Side-chain changes in a minibinder against a bacterial GAF domain protein

The target was a bacterial GAF domain-containing protein, possibly just one domain of it. Its site consisted mostly of loops, with small contributions from a helix and a strand. All effects on binding described here were estimated from computed structures and have not been tested experimentally.

Target sequence: MYPSTSKEPEILYPYIEQEMKKLLAEETDWIANAANAASTLGFLLHDLNWAGFYLLKDEELVLGPFWGKPAVTRIALGKGVCGDAASARKTIVVEDVHQYPGHIACDLFSNSEIVIPLIKDDRLIGVLDIDSPEIGRFKEVDQLALEKIAALIVDFVNFPL

Starting binder, 76 residues: DDDDADDGGDSYASQMLREAKAHTRRKVREILARGGPDAEAEAAELRAHARRARAVYRDNYRHNPAVKRELDRRGR

Structure prediction before any mutation:
């Protein structure tokens, strides 16, 4: 079985990490790298309908590079899953977004979500936001792996300050 | 067995709500066609979840200006 087609987290996530490192290390432009990082997640992970970045600018989150349908361009801190994860500086995993208080509903077919804060040198850069049409798509194994991938992205991508 | 009214509008949001209802009806039909002792309960749970999702979406469209602007933009 090729790692790129596996649905097994213990095979697929190490493959994504390896491909991400190779891809991001060769490019220095943050837009290009963030765009490819989002595309890699959207293309290789199963059962997603959105993956992308919101970057902290002037005390609000502003849409960065992403894979998926068009999205809301600005999110206040403490609003929605993204704003909550940014304010709390903690990963938030939502089993069913339609039961999450304050959910910002732009896509009827998005049912679960994981939002991972991007932190470098104790500074909040923004969030990595990933959505799925499946309820309960993101388990503990996914959270641990995606946090590792998010840290890798923070290490390689020269996000603007 | 219509769980919420169609507003009859032409907005992108109205079209998505109609598509979501149709999607739910199709999935319910598939569950009932497969049958089994839990089919009716599974169908009822799916309908309830879908109704809740449509209600949240409609509320966001009506009361969140950023969402409304984005969804209206998609309809142009």
């Amino acid at each position: 079985m090729y790692p790129s087609t596996s649905k097994e987290p213990e095979i697929l996530y190490p493959y994504i990490e390896q491909e991400m490192k190779k891809l991001l290390a060769e490019e220095t432009d943050w837009i290009a790298n963030a765009a490819n990082a989002a595309s890699t997640l959207g293309f290789l992970l199963h059962d997603l309908n959105w993956a992308g970045f919101y970057l902290l600018k002037d005390e609000e989150l502003v849409l960065g590079p992403f894979w998926g349908k068009p999205a809301v361009t600005r999110i206040a801190l403490g609003k929605g899953v993204c704003g909550d994860a940014a304010s709390a500086r903690k990963t938030i995993v939502v089993e069913d977004v339609h039961q999450y208080p304050g959910h910002i509903a732009c896509d009827l077919f998005s049912n679960s979500e994981i939002v991972i804060p991007l932190i470098k040198d104790d500074r909040l850069i923004g969030v990595l936001d990933i959505d799925s049409p499946e309820i309960g798509r993101f388990k503990e194994v996914d959270q641990l792996a995606l946090e590792k991938i998010a840290a890798l992205i923070v290490d390689f991508v020269n996000f603007p300050l | 067995d219509d769980d919420d009214a169609d507003d009859g509008g032409d907005s992108y949001a109205s079209q998505m709500l109609r598509e979501a209802k149709a999607h739910t009806r199709r999935k319910v039909r598939e569950i009932l066609a497969r049958g089994g002792p839990d089919a009716e309960a599974e169908a009822a749970e799916l309908r309830a979840h879908a109704r809740r999702a449509r209600a949240v979406y409609r509320d966001n469209y009506r009361h969140n200006p950023a969402v409304k602007r984005e969804l209206d933009r998609r309809g142009r």

The binder used three helices. Helix 1 lay against target L108 and F109, helix 2 ran across a surface that included target D96, H98 and A105, and helix 3 reached target P70, A71 and C106. Each mutant was made from the best design so far and compared with it.

The first mutant changed E to R at position 70 in binder helix 3, where the glutamate rested against target A71. Predicted affinity fell sharply. No reliable binding pose emerged, so it is only a guess that a long, positively charged side chain suited this loop poorly.

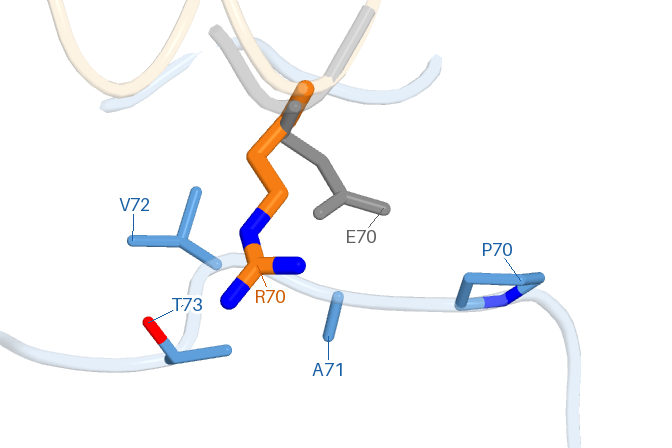
E to R at position 70, laid onto the earlier design's pose, with the old side chain gray, the new one orange and target P70, A71, V72 and T73 blue. Here and below, any dashes link polar atoms that lie close in one sampled model; a bond that most other predictions lack is treated as absent in the text.

Next came Y to F at position 57 in helix 2, whose tyrosine touched target C106 and L108. Predicted affinity fell, and the binder could not be placed with confidence. Phenylalanine keeps the ring and lacks only the hydroxyl, which suggests that the polar tip mattered.

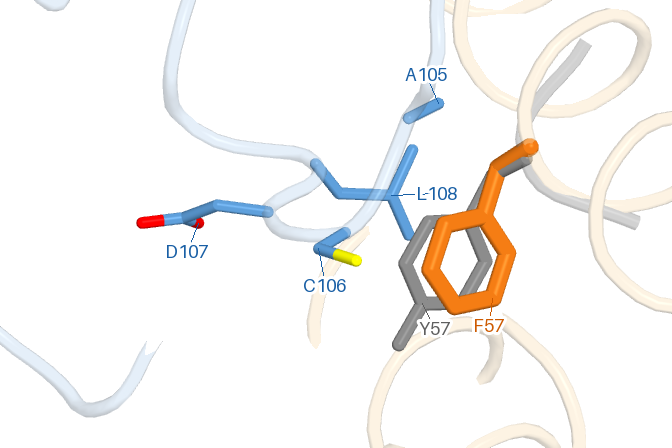
Y to F at position 57, beside target A105, C106, D107 and L108.

Also in helix 2, R to E at position 52 replaced an arginine that leaned on target Q99. The result was a fall in predicted affinity. The pose was uncertain, though repulsion between the new carboxylate and nearby target D96 is a plausible cause.

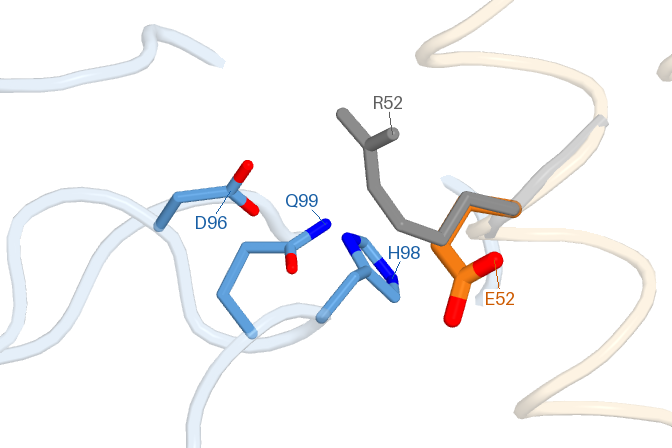
R to E at position 52, with target D96, H98 and Q99.

In helix 1, A to H at position 20 enlarged a residue that only grazed target L108 and F109. Predicted affinity rose substantially, and this became the best design so far. The histidine packed against both residues, while binder Y57 gained contact with target A105. The ring probably filled space that the alanine methyl had left empty.

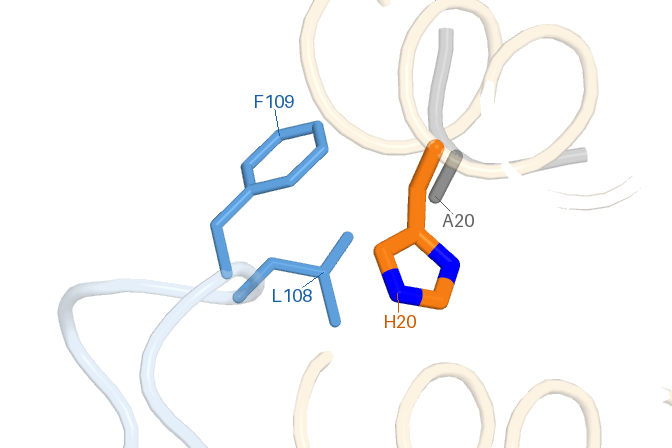
A to H at position 20, facing target L108 and F109.

That histidine, seated against target L108 and F109, was then exchanged by H to W at position 20. Predicted affinity fell steeply, so the histidine stayed. With no dependable pose the reason is unclear, but the double ring may have been too large for the space.

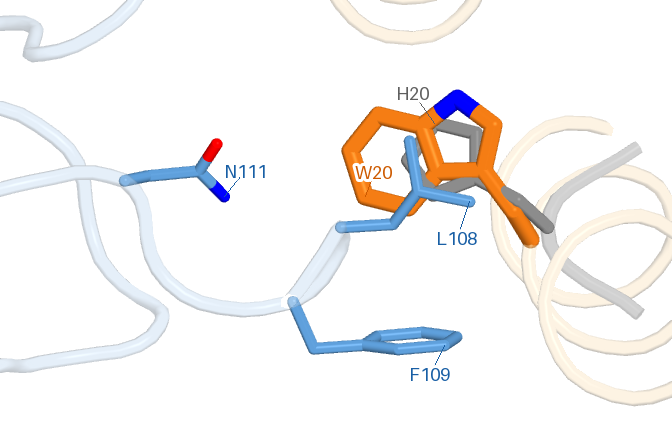
H to W at position 20, near target L108, F109 and N111.

A double mutant in helix 1 combined M to L at position 16 with E to I at position 19. The methionine had brushed target L108 and F109, and the glutamate had just reached F109. Together the mutations lowered predicted affinity. Both new side chains packed more fully against those same partners, so the contacts did not explain the loss.

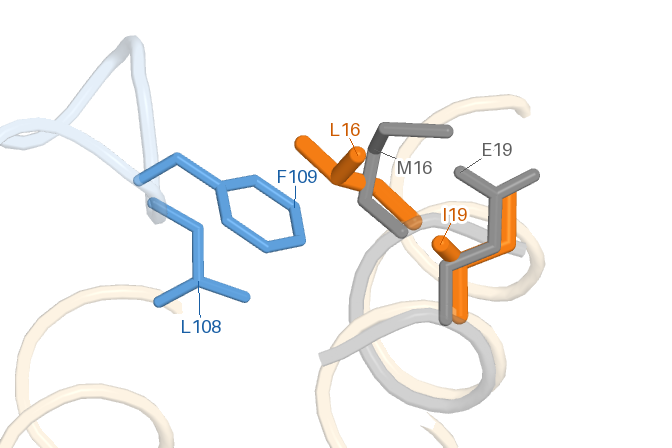
M to L at position 16 and E to I at position 19, with target L108 and F109.

Y to A at position 57 removed the ring that now spanned target A105, C106 and L108. There was a large fall in predicted affinity. Alanine reached only L108, and binder L71 lost its contact with target C106. New contacts from binder M16 and N60 apparently could not replace the tyrosine's broad coverage of this loop.

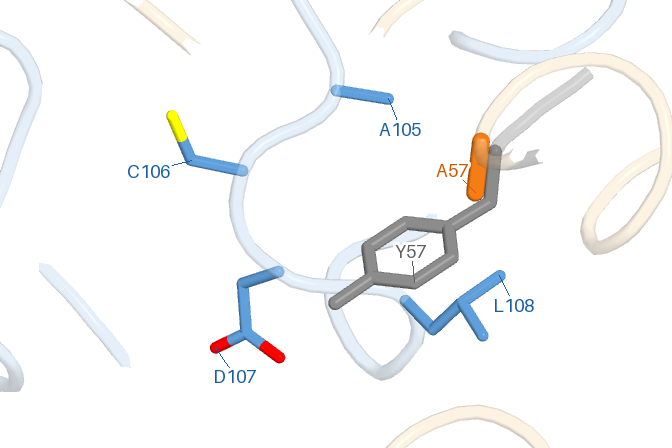
Y to A at position 57, alongside target A105 through L108.

The next mutation was A to N at position 53, where the binder's methyl group sat against target H98. Predicted affinity fell heavily, even though the asparagine kept that contact and formed hydrogen bonds to target H98 and N111. Fitting an amide into close quarters and stripping away its water may have cost more than those bonds returned.

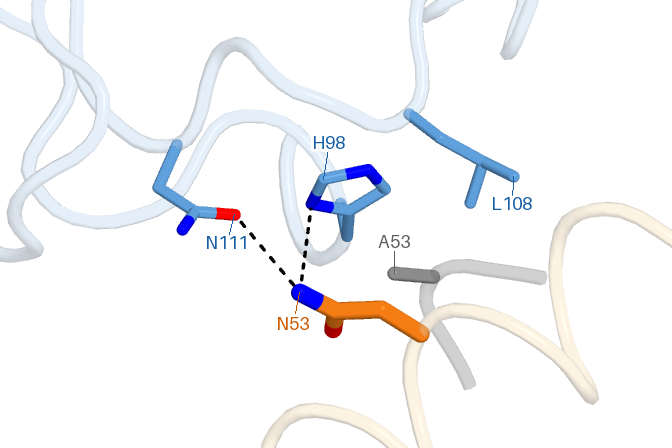
A to N at position 53, among target H98, L108 and N111.

H to V at position 20 was paired with L to F at position 71. The histidine had covered target L108 and F109, while the leucine in helix 3 touched target C106. Predicted affinity fell far below that of the best design so far. The model gave no trustworthy pose, and the loss could not be assigned to either mutation.

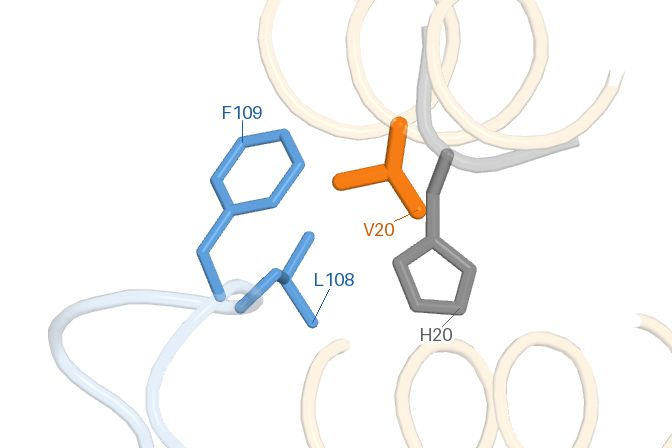
H to V at position 20, next to target L108 and F109.

Another pair was R to G at position 52 and A to L at position 53. At this stage the arginine hydrogen-bonded to the backbone of target H98, and the alanine lay against the same residue. A steep fall in predicted affinity followed, with the binder's placement unresolved. Glycine may have loosened the helix, or leucine may have crowded H98.

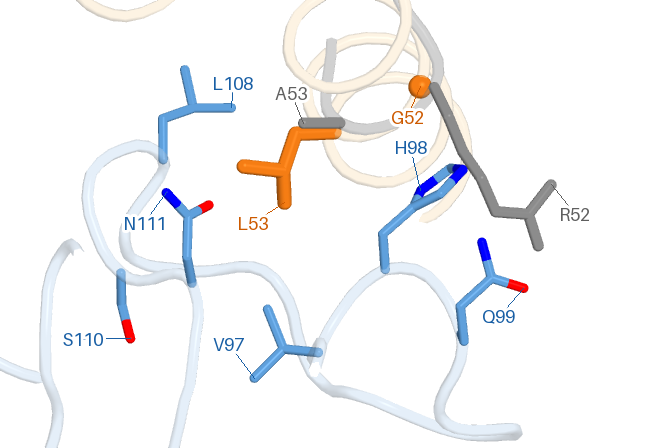
R to G at position 52 and A to L at position 53, with target residues including H98, Q99 and N111.

R to Y at position 54 altered a helix 2 residue in contact with target L108. Predicted affinity fell markedly. The tyrosine still touched L108, and binder M16 and E19 gained contacts, but binder Y57 lost target A105. The stiff ring perhaps disturbed the seating of helix 2, although the contacts hardly accounted for so large an effect.

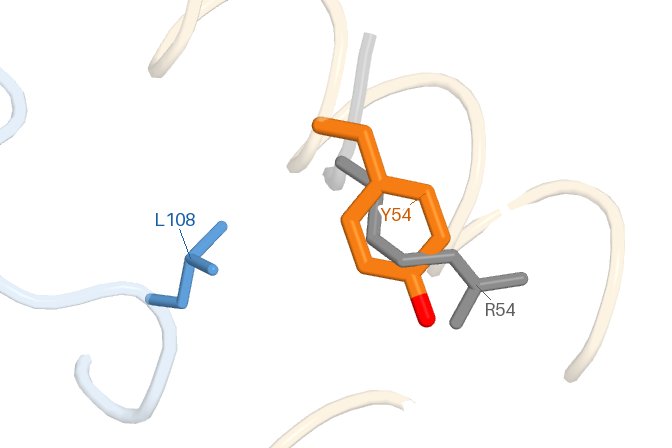
R to Y at position 54, beside target L108.

In helix 3, R to F at position 74 replaced an arginine that hydrogen-bonded to the backbone of target P70. This lowered predicted affinity greatly. The phenylalanine found no lasting partner, and the pose shifted: binder Y12 met target P70, while binder H49, N60 and L71 lost their packing against target I135, A105 and C106, respectively. The ring seemed a poor fit for the original arrangement.

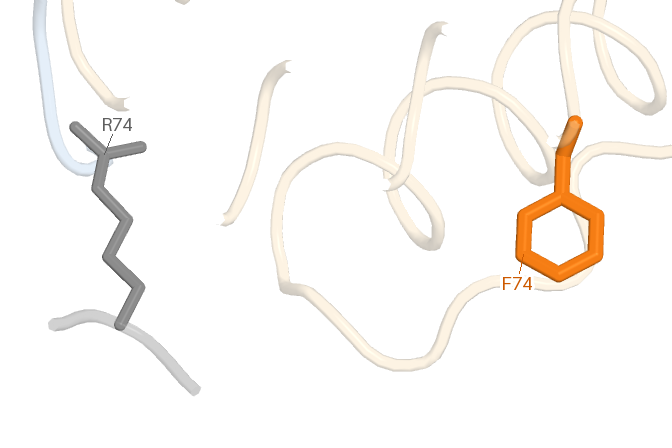
R to F at position 74, with the old binder laid onto the new pose and no target residue close enough to be drawn.

E to L at position 70 changed a glutamate that, in the best design so far, touched target V72. Predicted affinity rose, and the mutation was carried forward. Leucine contacted target P70, A71, V72 and C106, a largely nonpolar patch that probably suited it better than either charged residue. Binder N60 also gained a hydrogen bond to the backbone of target H103 and contact with I104, while binder L71 let go of target C106.

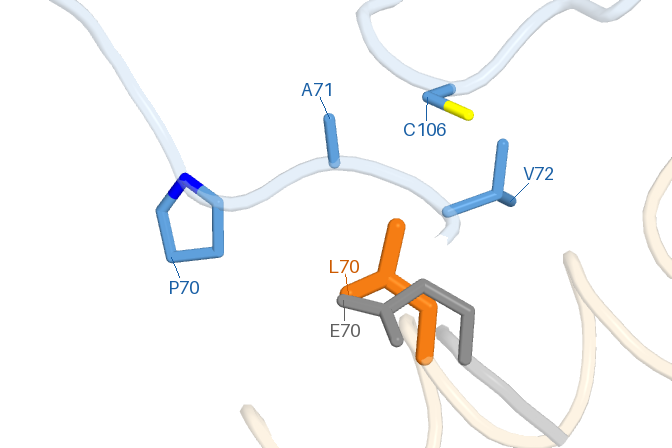
E to L at position 70, with target P70, A71, V72 and C106.

On that background came N to F at position 60. The asparagine had hydrogen-bonded to the backbone of target H103 and A105 and nestled against I104 and A105. Predicted affinity fell sharply, and no convincing pose was found. A phenyl ring cannot make those hydrogen bonds, and its bulk likely added to the problem.

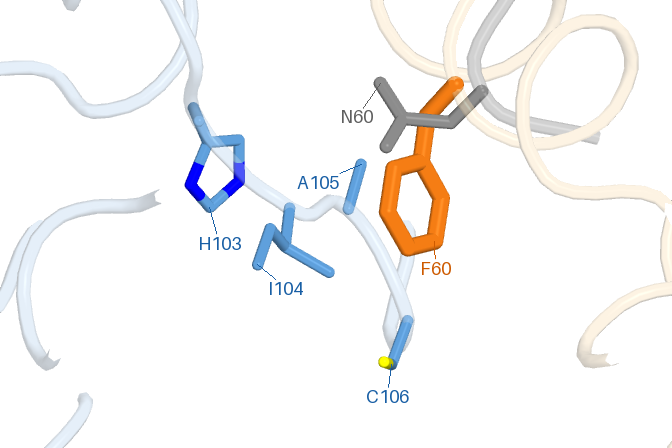
N to F at position 60, laid onto the earlier design's pose near target H103 through C106.

L to M at position 17 was combined with Y to E at position 57. Both original residues touched target L108, and the tyrosine also touched A105. For this pair, predicted affinity fell. Methionine kept L108, but glutamate reached only A105. Among other shifts, binder R52 traded its packing against target H98 for a salt bridge with D96. Losing the tyrosine would fit the earlier results, though the two mutations were not separated.

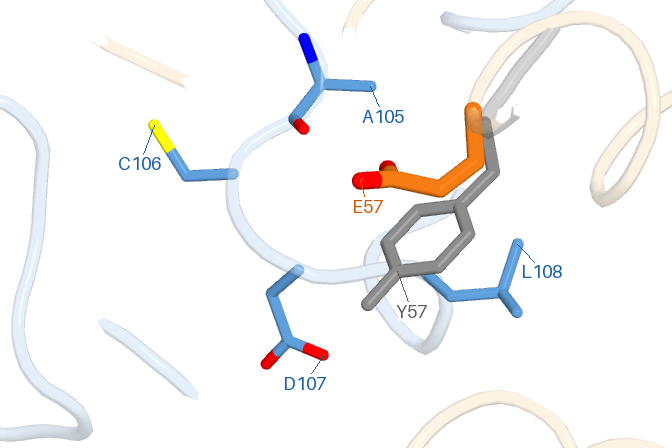
Y to E at position 57, near target A105, C106, D107 and L108.

E to I at position 19 was then tried alone, replacing the glutamate that skimmed target F109. Predicted affinity was essentially unchanged, and the mutation was not kept. Isoleucine packed against F109 to no evident benefit. This pointed toward position 16 as the cause of the loss when the two were changed together, although the background differed.

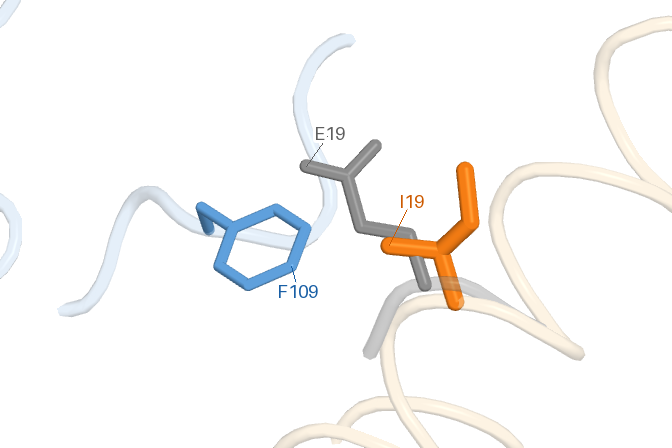
E to I at position 19, beside target F109.

S to T at position 11 came together with R to L at position 74. The serine, in a binder loop, had no consistent target contact, and the arginine by now simply rested on target P70. Predicted affinity rose, and both mutations were kept. Threonine likewise had no steady partner, while leucine maintained the contact with P70. A compact aliphatic side chain may suit that proline better than arginine or phenylalanine, but neither mutation was tested alone.

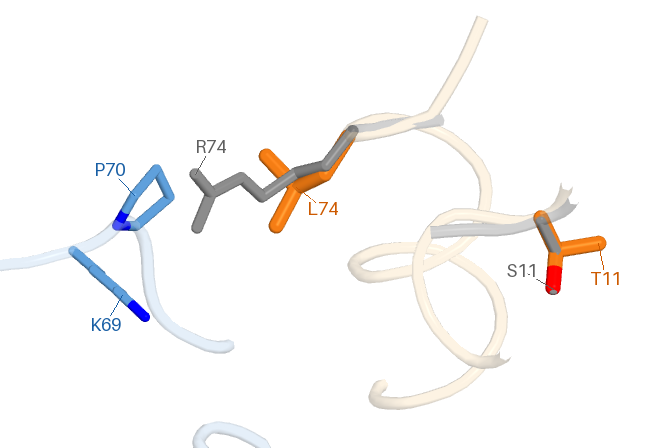
R to L at position 74 and S to T at position 11, with target K69 and P70.

That mutant was the best design overall, with predicted affinity far above the start. It carried S to T at position 11, A to H at position 20, E to L at position 70 and R to L at position 74.

Final sequence: DDDDADDGGDTYASQMLREHKAHTRRKVREILARGGPDAEAEAAELRAHARRARAVYRDNYRHNPAVKRLLDRLGR

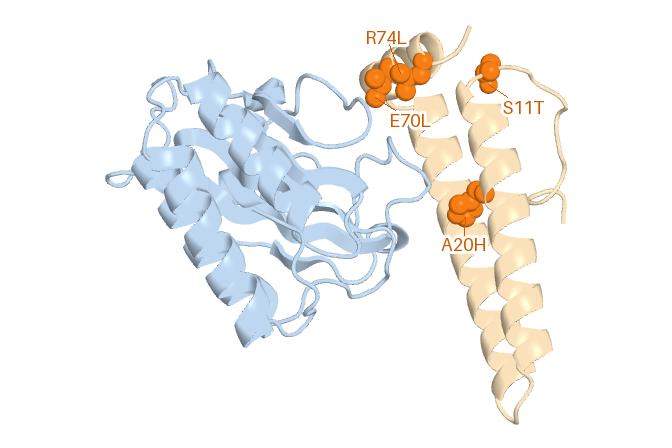
The whole final complex, with the target pale blue, the binder pale orange and the side chains that differ from the start as orange spheres.

For this target, the predictions favored medium-sized side chains on two nonpolar patches. At target L108 and F109, that meant histidine at binder position 20, flanked by L17 and H23. At target P70, A71, V72 and C106, it meant leucine at binder position 70 and possibly at 74. In helix 2, they favored keeping binder N60 for its backbone hydrogen bonds, Y57 with both ring and hydroxyl, a small A53 against target H98, and arginines at 52 and 54. Binder H49 hydrogen-bonded to target D96 but was never varied.

The predictions argued against charge at binder position 70, an acid at 52, larger residues at 53, tryptophan at 20, and the aromatic rings tried at 54, 60 and 74. Extra packing from positions 16 and 19 brought no predicted gain, so a new contact alone was not a reason to keep a mutation.